# Design review: a minibinder against a Sphingomonadales anti-sigma factor antagonist

Target sequence: MTASGPDDDIALIDVDVDRLDAAAAPALKARLQARLDGSARKILLNLERVSFMDSTGLGVLVSLIKMLGKDGAIAVTGVQPPVRRLFELTRLDTVFRMASGIEEGKAALRG

Starting binder sequence: SEEEERRLRERQKPIFKKRIRELGEKIPDPELARRAVEEIERILERAFRESKNLYDFIADYYDALAILAEVVMENQ

This is the structural model for those sequences.
């Protein structure tokens, strides 16, 4: 166990692509799985670099619902307007905790 | 139990169908809207039959809804 601080059970994932689509989806899913295998059950996704997301990209984020089940929590930050509209149309903004920045996201996941 | 999980999914399915139809109404072309909603409802029915529990069904629903949302965004 390497986690010792108040935020150590939060996995911060910086999504470092402009387009979160089928080309980027597998690598992101692998990163998420690795963090969950390591004991993280609170995920903060930083989407500030993501200017485009399609249904395949959103599907990776949805897969967190299955991977975490009832015991986990998901927050997102840095959501640009085109991506925000996809969250709103699907109402995933009611499932994922939307935050204005990393510190707000961490605070939301702590409770 | 398997029966409890099926009952939970049965309660959610009509709610999900309503949301699919509401989202499809945002597509301006009525024939495209009808075809898109029908396809997503078929996906939802398959997910209902094949999912093992409520959380799997919910995730499958959001996967399907994301496809429909993409159609909405492409046609506005």
């Amino acid at each position: 166990m390497t986690a010792s601080g108040p935020d150590d059970d939060i996995a911060l994932i910086d999504v470092d692509v402009d387009r979160l689509d089928a080309a980027a989806a597998p690598a992101l899913k692998a990163r998420l799985q690795a963090r969950l295998d390591g004991s993280a059950r609170k995920i903060l996704l930083n989407l500030e670099r993501v200017s485009f997301m399609d249904s395949t990209g959103l599907g990776v984020l949805v897969s967190l619902i299955k991977m975490l089940g009832k015991d986990g929590a998901i927050a997102v930050t840095g959501v640009q307007p085109p991506v925000r509209r996809l969250f709103e149309l699907t109402r995933l903004d009611t499932v994922f905790r939307m935050a204005s920045g990393i510190e707000e996201g961490k605070a939301a996941l702590r409770g | 139990s398997e029966e409890e999980e099926r009952r939970l999914r049965e309660r959610q399915k009509p709610i999900f169908k309503k949301r699919i139809r509401e989202l499809g109404e945002k597509i301006p072309d009525p024939e495209l809207a009808r075809r898109a909603v029908e396809e997503i409802e078929r996906i939802l029915e398959r997910a209902f039959r094949e999912s093992k529990n409520l959380y799997d069904f919910i995730a499958d629903y959001y996967d399907a809804l994301a496809i429909l949302a993409e159609v909405v965004m492409e046609n506005q």

The target is an anti-sigma factor antagonist from Sphingomonadales, and the binder is a helical protein of 76 residues. The site on the target is mostly helical, with a hydrophobic surface formed by L58, V62, I65, L86, L89, L92 and V95. Its polar and charged residues include D54, S55, K66, K70, R85, T90 and R91. The starting binder lays helix 3 across this surface, while helix 1 reaches target L89 and R91.

All structures here, and all verdicts on binding, come from computation rather than measurement. Each mutant is made from, and compared with, the best design so far, called the template. Below, residues belong to the binder unless marked as the target's.

## 1. I15L

I15, in helix 1, has no lasting contact with the target. When you put I15L into the binder, predicted affinity holds. Leucine makes no lasting contact either, so this exchange of similar side chains probably goes unnoticed at the interface. The starting design remains the template.

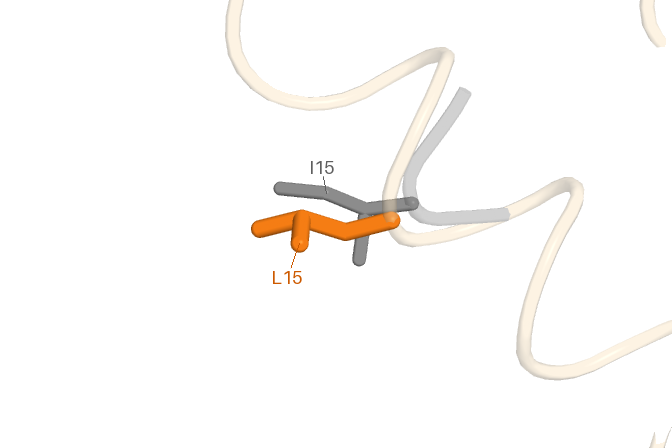
I15L, with the old side chain gray and the new one orange; target residues, blue in these close-ups, are too distant to appear here. Only one of the repeated predictions is pictured each time, with dashes for its possible hydrogen bonds; the text counts only contacts that most of the models share.

## 2. A66I

A66, in helix 3, rests against target S55 and L58. A66I leaves the binder's modelled hold far looser than the template's. Isoleucine meets the same residues, which suggests that its branched bulk crowds a spot where the helix lies close to the target. Alanine stays.

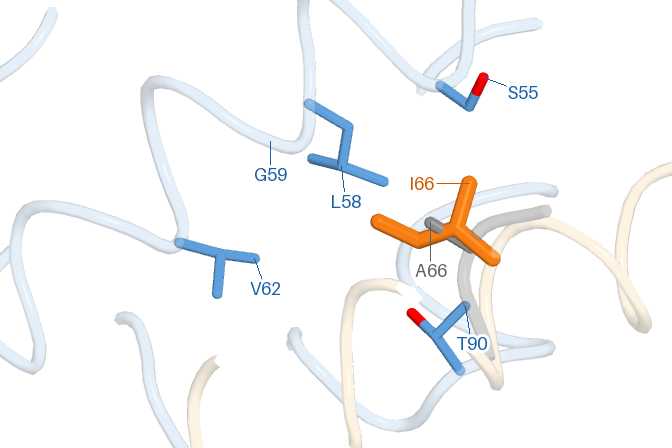
A66I beside target S55, L58, G59, V62 and T90.

## 3. Y55D

Y55, early in helix 3, leans on target K70. With Y55D, computed binding is about the same. Aspartate only grazes target I65, K66 and G69, and the salt bridge from D60 to target K66 disappears. Neither the ring nor that bridge seems essential. The template is unchanged.

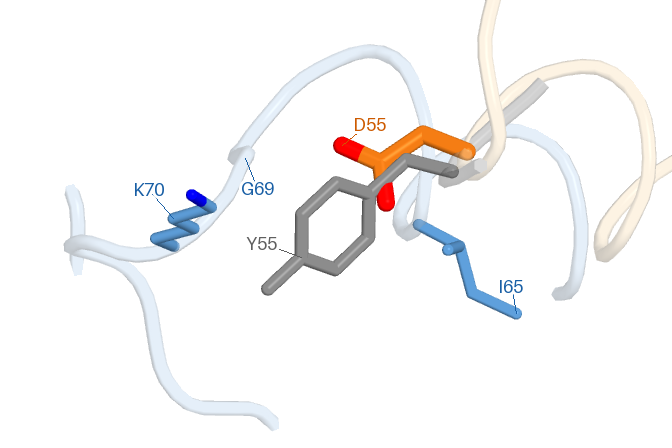
Y55D with target I65, G69 and K70.

## 4. D56E, E70Q and Q76Y

In helix 3, D56 brushes target K66, while E70 sits near the like charge of target D54 and hydrogen-bonds to the side chain and backbone of target S55. The terminal Q76 hydrogen-bonds to target R85. So, this mutant versus the template: it is predicted to bind far more weakly.

E56 still only brushes target K66. Q70 lies against target D54 and keeps just the backbone hydrogen bond, and Y76 scarcely reaches target R85. Lost hydrogen bonds may contribute, but the three edits cannot be separated. None is kept.

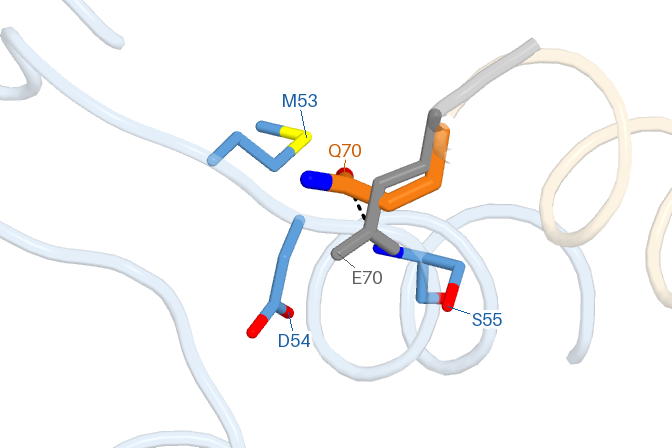
E70Q with target M53, D54 and S55.

## 5. L65M

L65, midway along helix 3, sits against target T90. Flagging L65M: it is expected to bind more tightly than the template. Methionine has the same partner, so the contacts alone do not explain the gain, though a flexible, unbranched chain may fit this surface more comfortably. L65M enters the template.

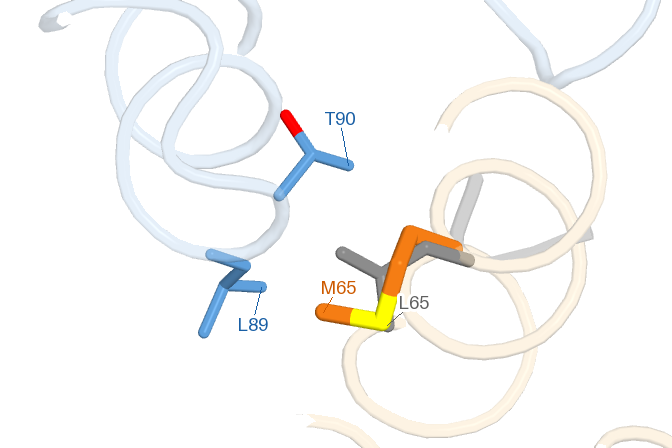
L65M next to target L89 and T90.

## 6. A66G

A66 presents its methyl group to target S55 and L58. When you put A66G into the binder, predicted affinity rises. Glycine makes only glancing contact with target S55, L58, L86 and T90. It usually costs a helix some stability, but here removing the methyl may let helix 3 settle better, a reading consistent with the large loss from isoleucine. A66G is carried forward alongside L65M.

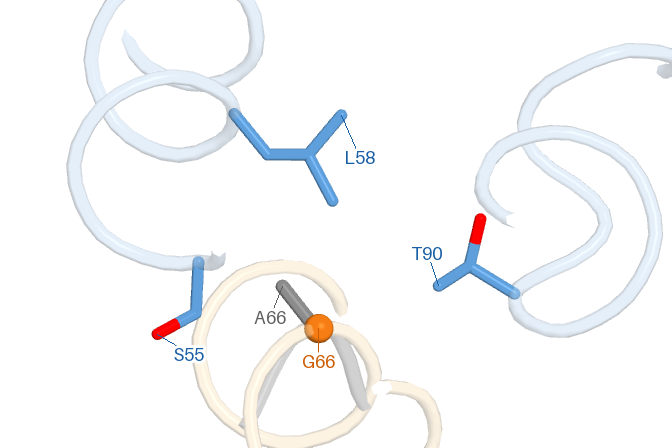
A66G facing target S55, L58 and T90.

## 7. E70R

E70 hydrogen-bonds to target S55, close to the negative charge of target D54. E70R leaves the modelled hold about as it was. Arginine gives up the hydrogen bonds and lies along target F52, D54 and S55. New packing and relief from charge repulsion may offset the loss. The template keeps glutamate.

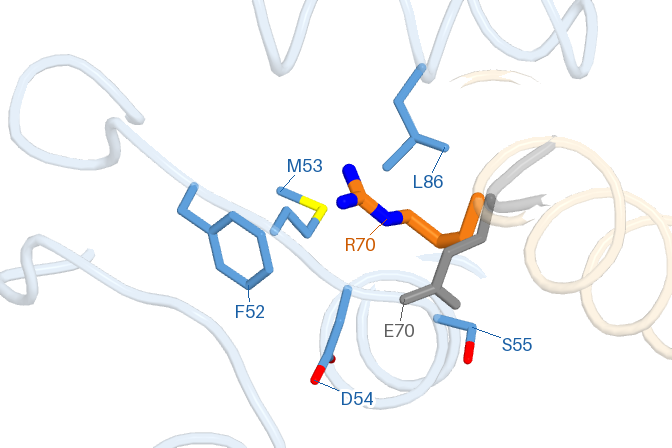
E70R among target F52, M53, D54, S55 and L86.

## 8. K26E

K26, in helix 1, lies against target L89. For the charge reversal K26E, the computed consequence is that binding holds. Glutamate trades that contact for a salt bridge with target R85. The trade may be even because exposed ion pairs compete with water and often yield little. The edit is not adopted.

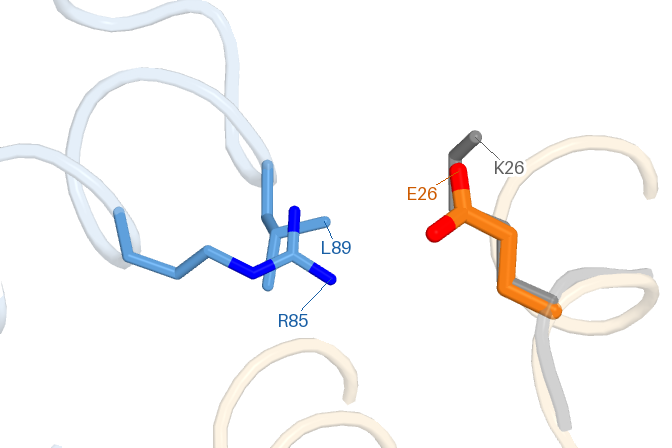
K26E with target R85 and L89.

## 9. D60K

D60, in helix 3, forms a salt bridge with target K66. So, the D60K mutant versus the template: they are predicted to bind about equally. Lysine finds no stable partner, while I58 gains contact with target I65. As with Y55D, the bridge appears dispensable. Aspartate stays.

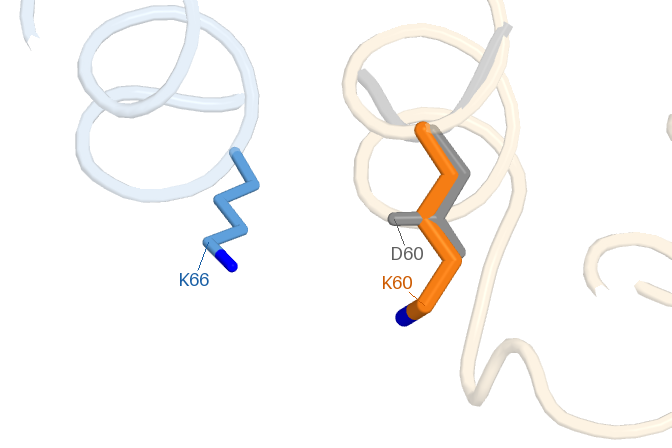
D60K and target K66.

## 10. Y55E, M65L and E70T

Along helix 3, Y55 contacts target G69 and K70, M65 contacts target T90, and E70 hydrogen-bonds to target S55. Flagging this combination: its modelled binding is far looser than the template's.

E55 only skims its predecessor's partners, L65 still meets target T90, and T70 touches target D54 and S55 without hydrogen bonds. M65L undoes an earlier gain and plausibly explains part of the drop, but the shares are unknown. All three edits are discarded.

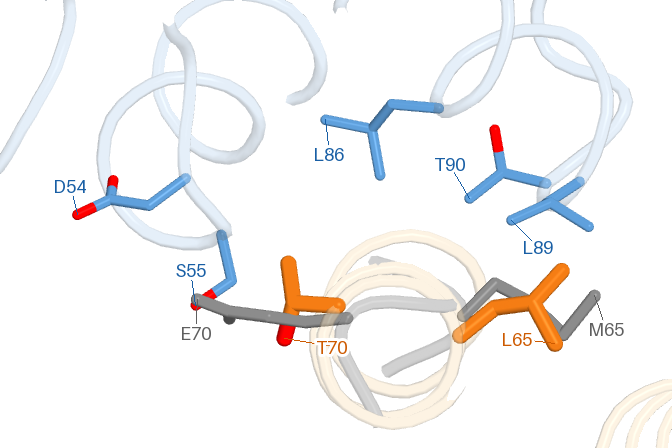
E70T and M65L with target D54, S55, L86, L89 and T90.

## 11. Y55Q

Y55 lies on the target loop carrying G69 and K70. When you put Y55Q into the binder, computed affinity is essentially unchanged. Glutamine retains the contact with target K70, so a polar chain seems to serve as well as a ring at this edge. Tyrosine remains.

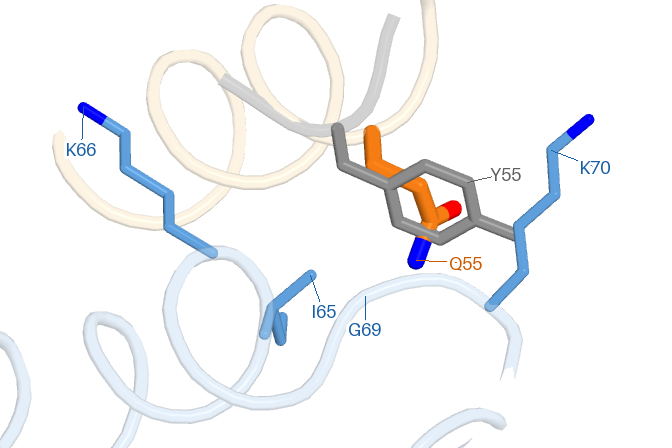
Y55Q near target I65, K66, G69 and K70.

## 12. R19W

R19, in helix 1, rests against target R91 despite their shared positive charge. R19W leaves the predicted hold looser than the template's. Tryptophan also meets target R91. Elsewhere, I58 gains target I65 and Y62 gains target R91, while M73 loses target R85. The bulky ring may shift the binder enough to outweigh any relief from repulsion. Arginine is retained.

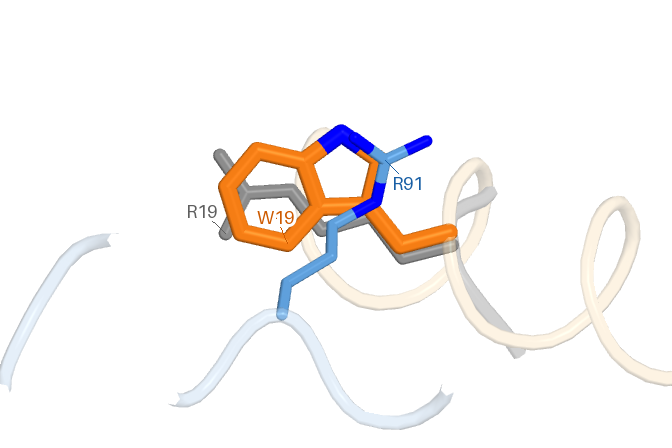
R19W beside target R91.

## 13. K26M

K26 touches target L89, presumably through the hydrocarbon part of its side chain. As for K26M, modelled binding holds. Methionine preserves the contact without the charge, suggesting that the lysine's amino group adds little. The template stands.

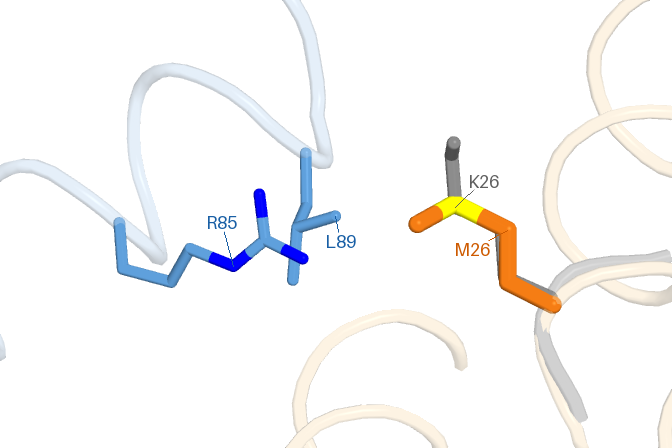
K26M with target R85 and L89.

## 14. A59T, Y62A and A69M

On helix 3, A59 meets target I65 and K66, Y62 nestles among target V62, L92 and V95, and A69 meets target L89. So, this mutant versus the template: predicted binding is far weaker.

The binder cannot be placed reliably on the target, so its new contacts are unknown. Removing a large ring from a hydrophobic patch is a plausible cause, but so is crowding from enlarging two alanines. No edit is kept.

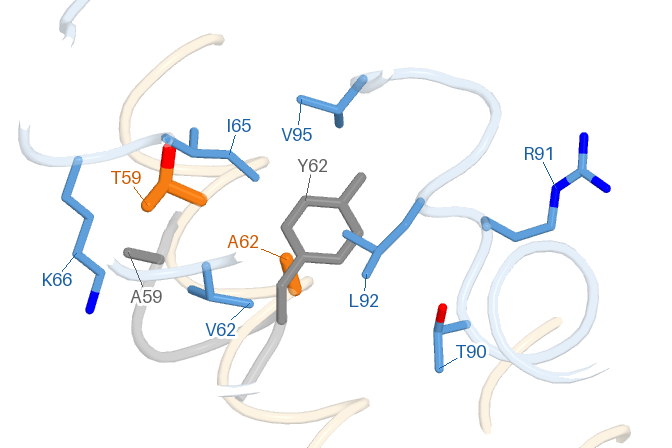
Y62A and A59T with target V62, I65, K66, L92 and V95 among the residues drawn.

## 15. D56E, D63A and I67K

These helix 3 positions touch the target only lightly: D56 at target K66, D63 at target G59 and V62, and I67 at target S55. Flagging this trio: it is computed to bind more tightly than the template.

E56 now lies properly against target K66, and I58 picks up target I65. A63 and K67 remain in faint contact with target V62 and S55, respectively. Glutamate's longer reach may help, as may removing a charge beside a hydrophobic residue. No edit can be credited alone, and D56E also appears in the much poorer mutant 4. All three join the template.

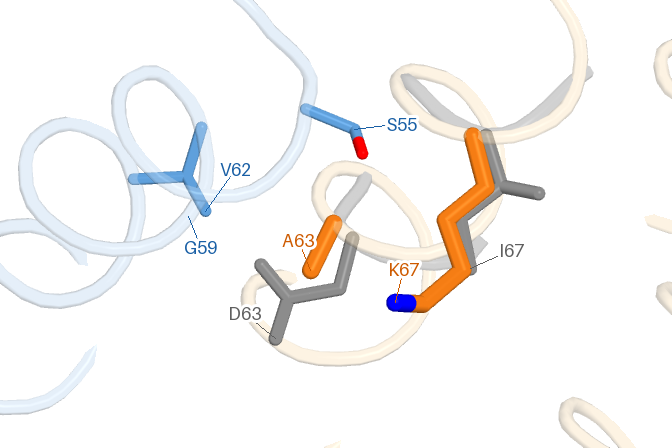
D63A and I67K with target S55, G59 and V62.

## 16. L23F

L23, in helix 1, is one of the side chains gathered around target L89. When you put L23F into the binder, predicted affinity falls sharply. Phenylalanine still reaches target L89, but K26 and V72 lose it, and a salt bridge from E22 to target R91 breaks. The larger ring probably wedges its neighbours away from the target. Leucine stays.

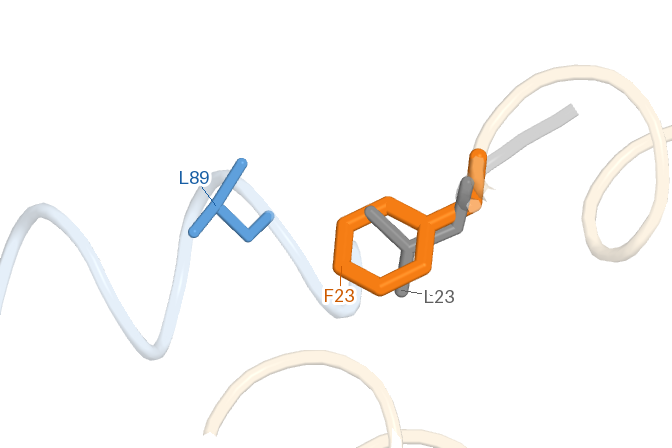
L23F against target L89.

## 17. E56Y, A69F and E70T

E56 contacts target K66, A69 contacts target L89, and E70 lies against target D54 while hydrogen-bonding to target S55. Together, the edits leave the modelled hold far looser than the template's.

Y56 keeps its partner, F69 spreads over target R85, L86 and L89, and T70 hardly reaches target S55. Y55 gains target I65, and Y62 gains target R91 and a hydrogen bond to target T94. However, V72 loses target L89, and M73 loses target L86 and L89. The ring at 69 may displace these neighbours, although E70T, shared with mutant 10, is also suspect. The template is unchanged.

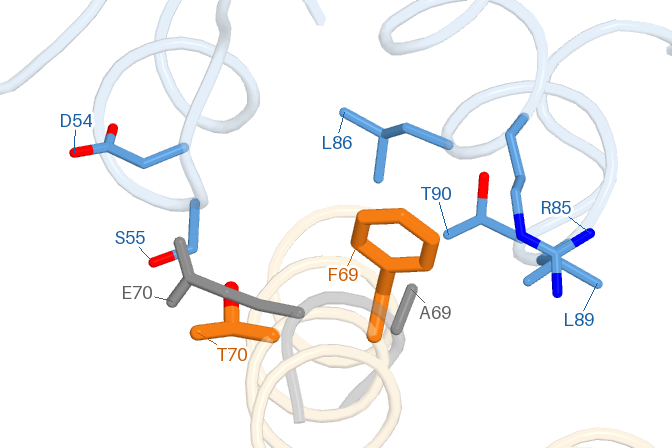
A69F and E70T with target D54, S55, R85, L86, L89 and T90.

## 18. K26L

K26 again starts against target L89. With K26L, computed binding holds. Leucine only grazes that residue, and Q76 loses its hydrogen bond to target R85, which suggests that neither interaction is decisive. Lysine is retained.

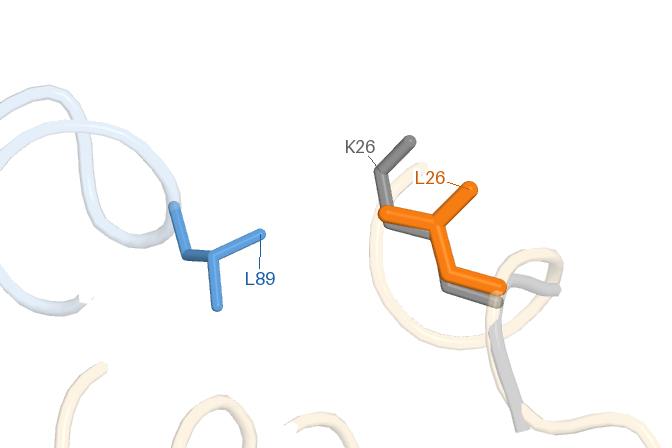
K26L beside target L89.

## 19. Y55M

Y55 covers target G69 and K70. So, the Y55M mutant versus the template: they are expected to bind about the same. Methionine keeps both contacts, consistent with an edge position that accepts varied chemistry. The edit is not carried forward.

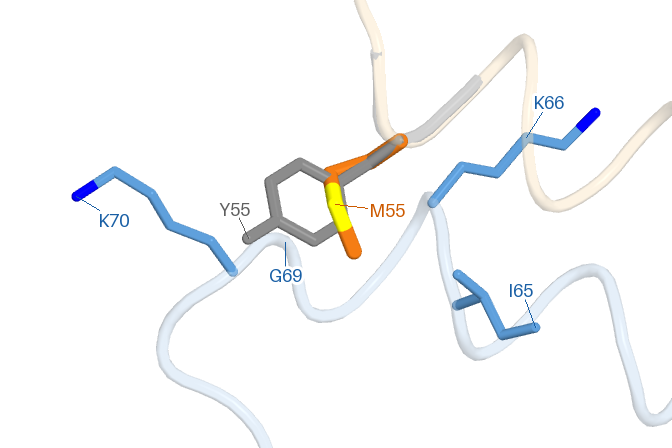
Y55M with target I65, K66, G69 and K70.

## The best design and what the target wants

Best binder sequence: SEEEERRLRERQKPIFKKRIRELGEKIPDPELARRAVEEIERILERAFRESKNLYEFIADYYAAMGKLAEVVMENQ

This is mutant 15, which carries D56E, D63A, L65M, A66G and I67K, all in helix 3. It is predicted to bind far better than the starting design, and its interface is modelled with confidence.

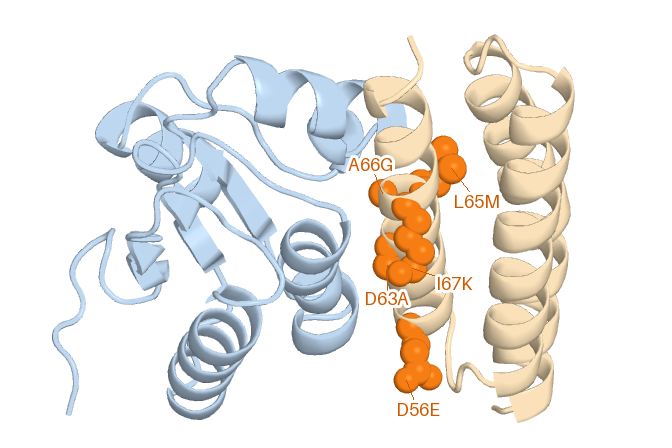
The whole final complex, with the target pale blue, the binder pale orange and the side chains that differ from the start as orange spheres.

The predictions favor a helix that lies close against the target's hydrophobic surface. The clearest evidence comes from single edits: glycine beats alanine at binder position 66, opposite target S55 and L58, and methionine beats leucine at 65, against target T90. Y62 covers target V62, L92 and V95, while L23, A69, V72 and M73 surround target L89. An aromatic ring at 62, a small residue at 69 and hydrophobic chains at 72 and 73 are sensible to keep, although no mutant isolates their roles.

At position 70, the predictions accept a long, charged side chain, either glutamate or arginine. Glutamine and threonine appear there only in combinations that fare badly. E56, A63 and K67 are favored as a set. Positions 26 and 55 tolerate every single edit tried, and neither adding a salt bridge at 26 nor removing one at 60 appreciably changes predicted binding.

The main thing to avoid is extra bulk where the binder already meets the target closely. Isoleucine at 66 and phenylalanine at 23 each carry a large predicted cost, and tryptophan at 19 a smaller but clear one.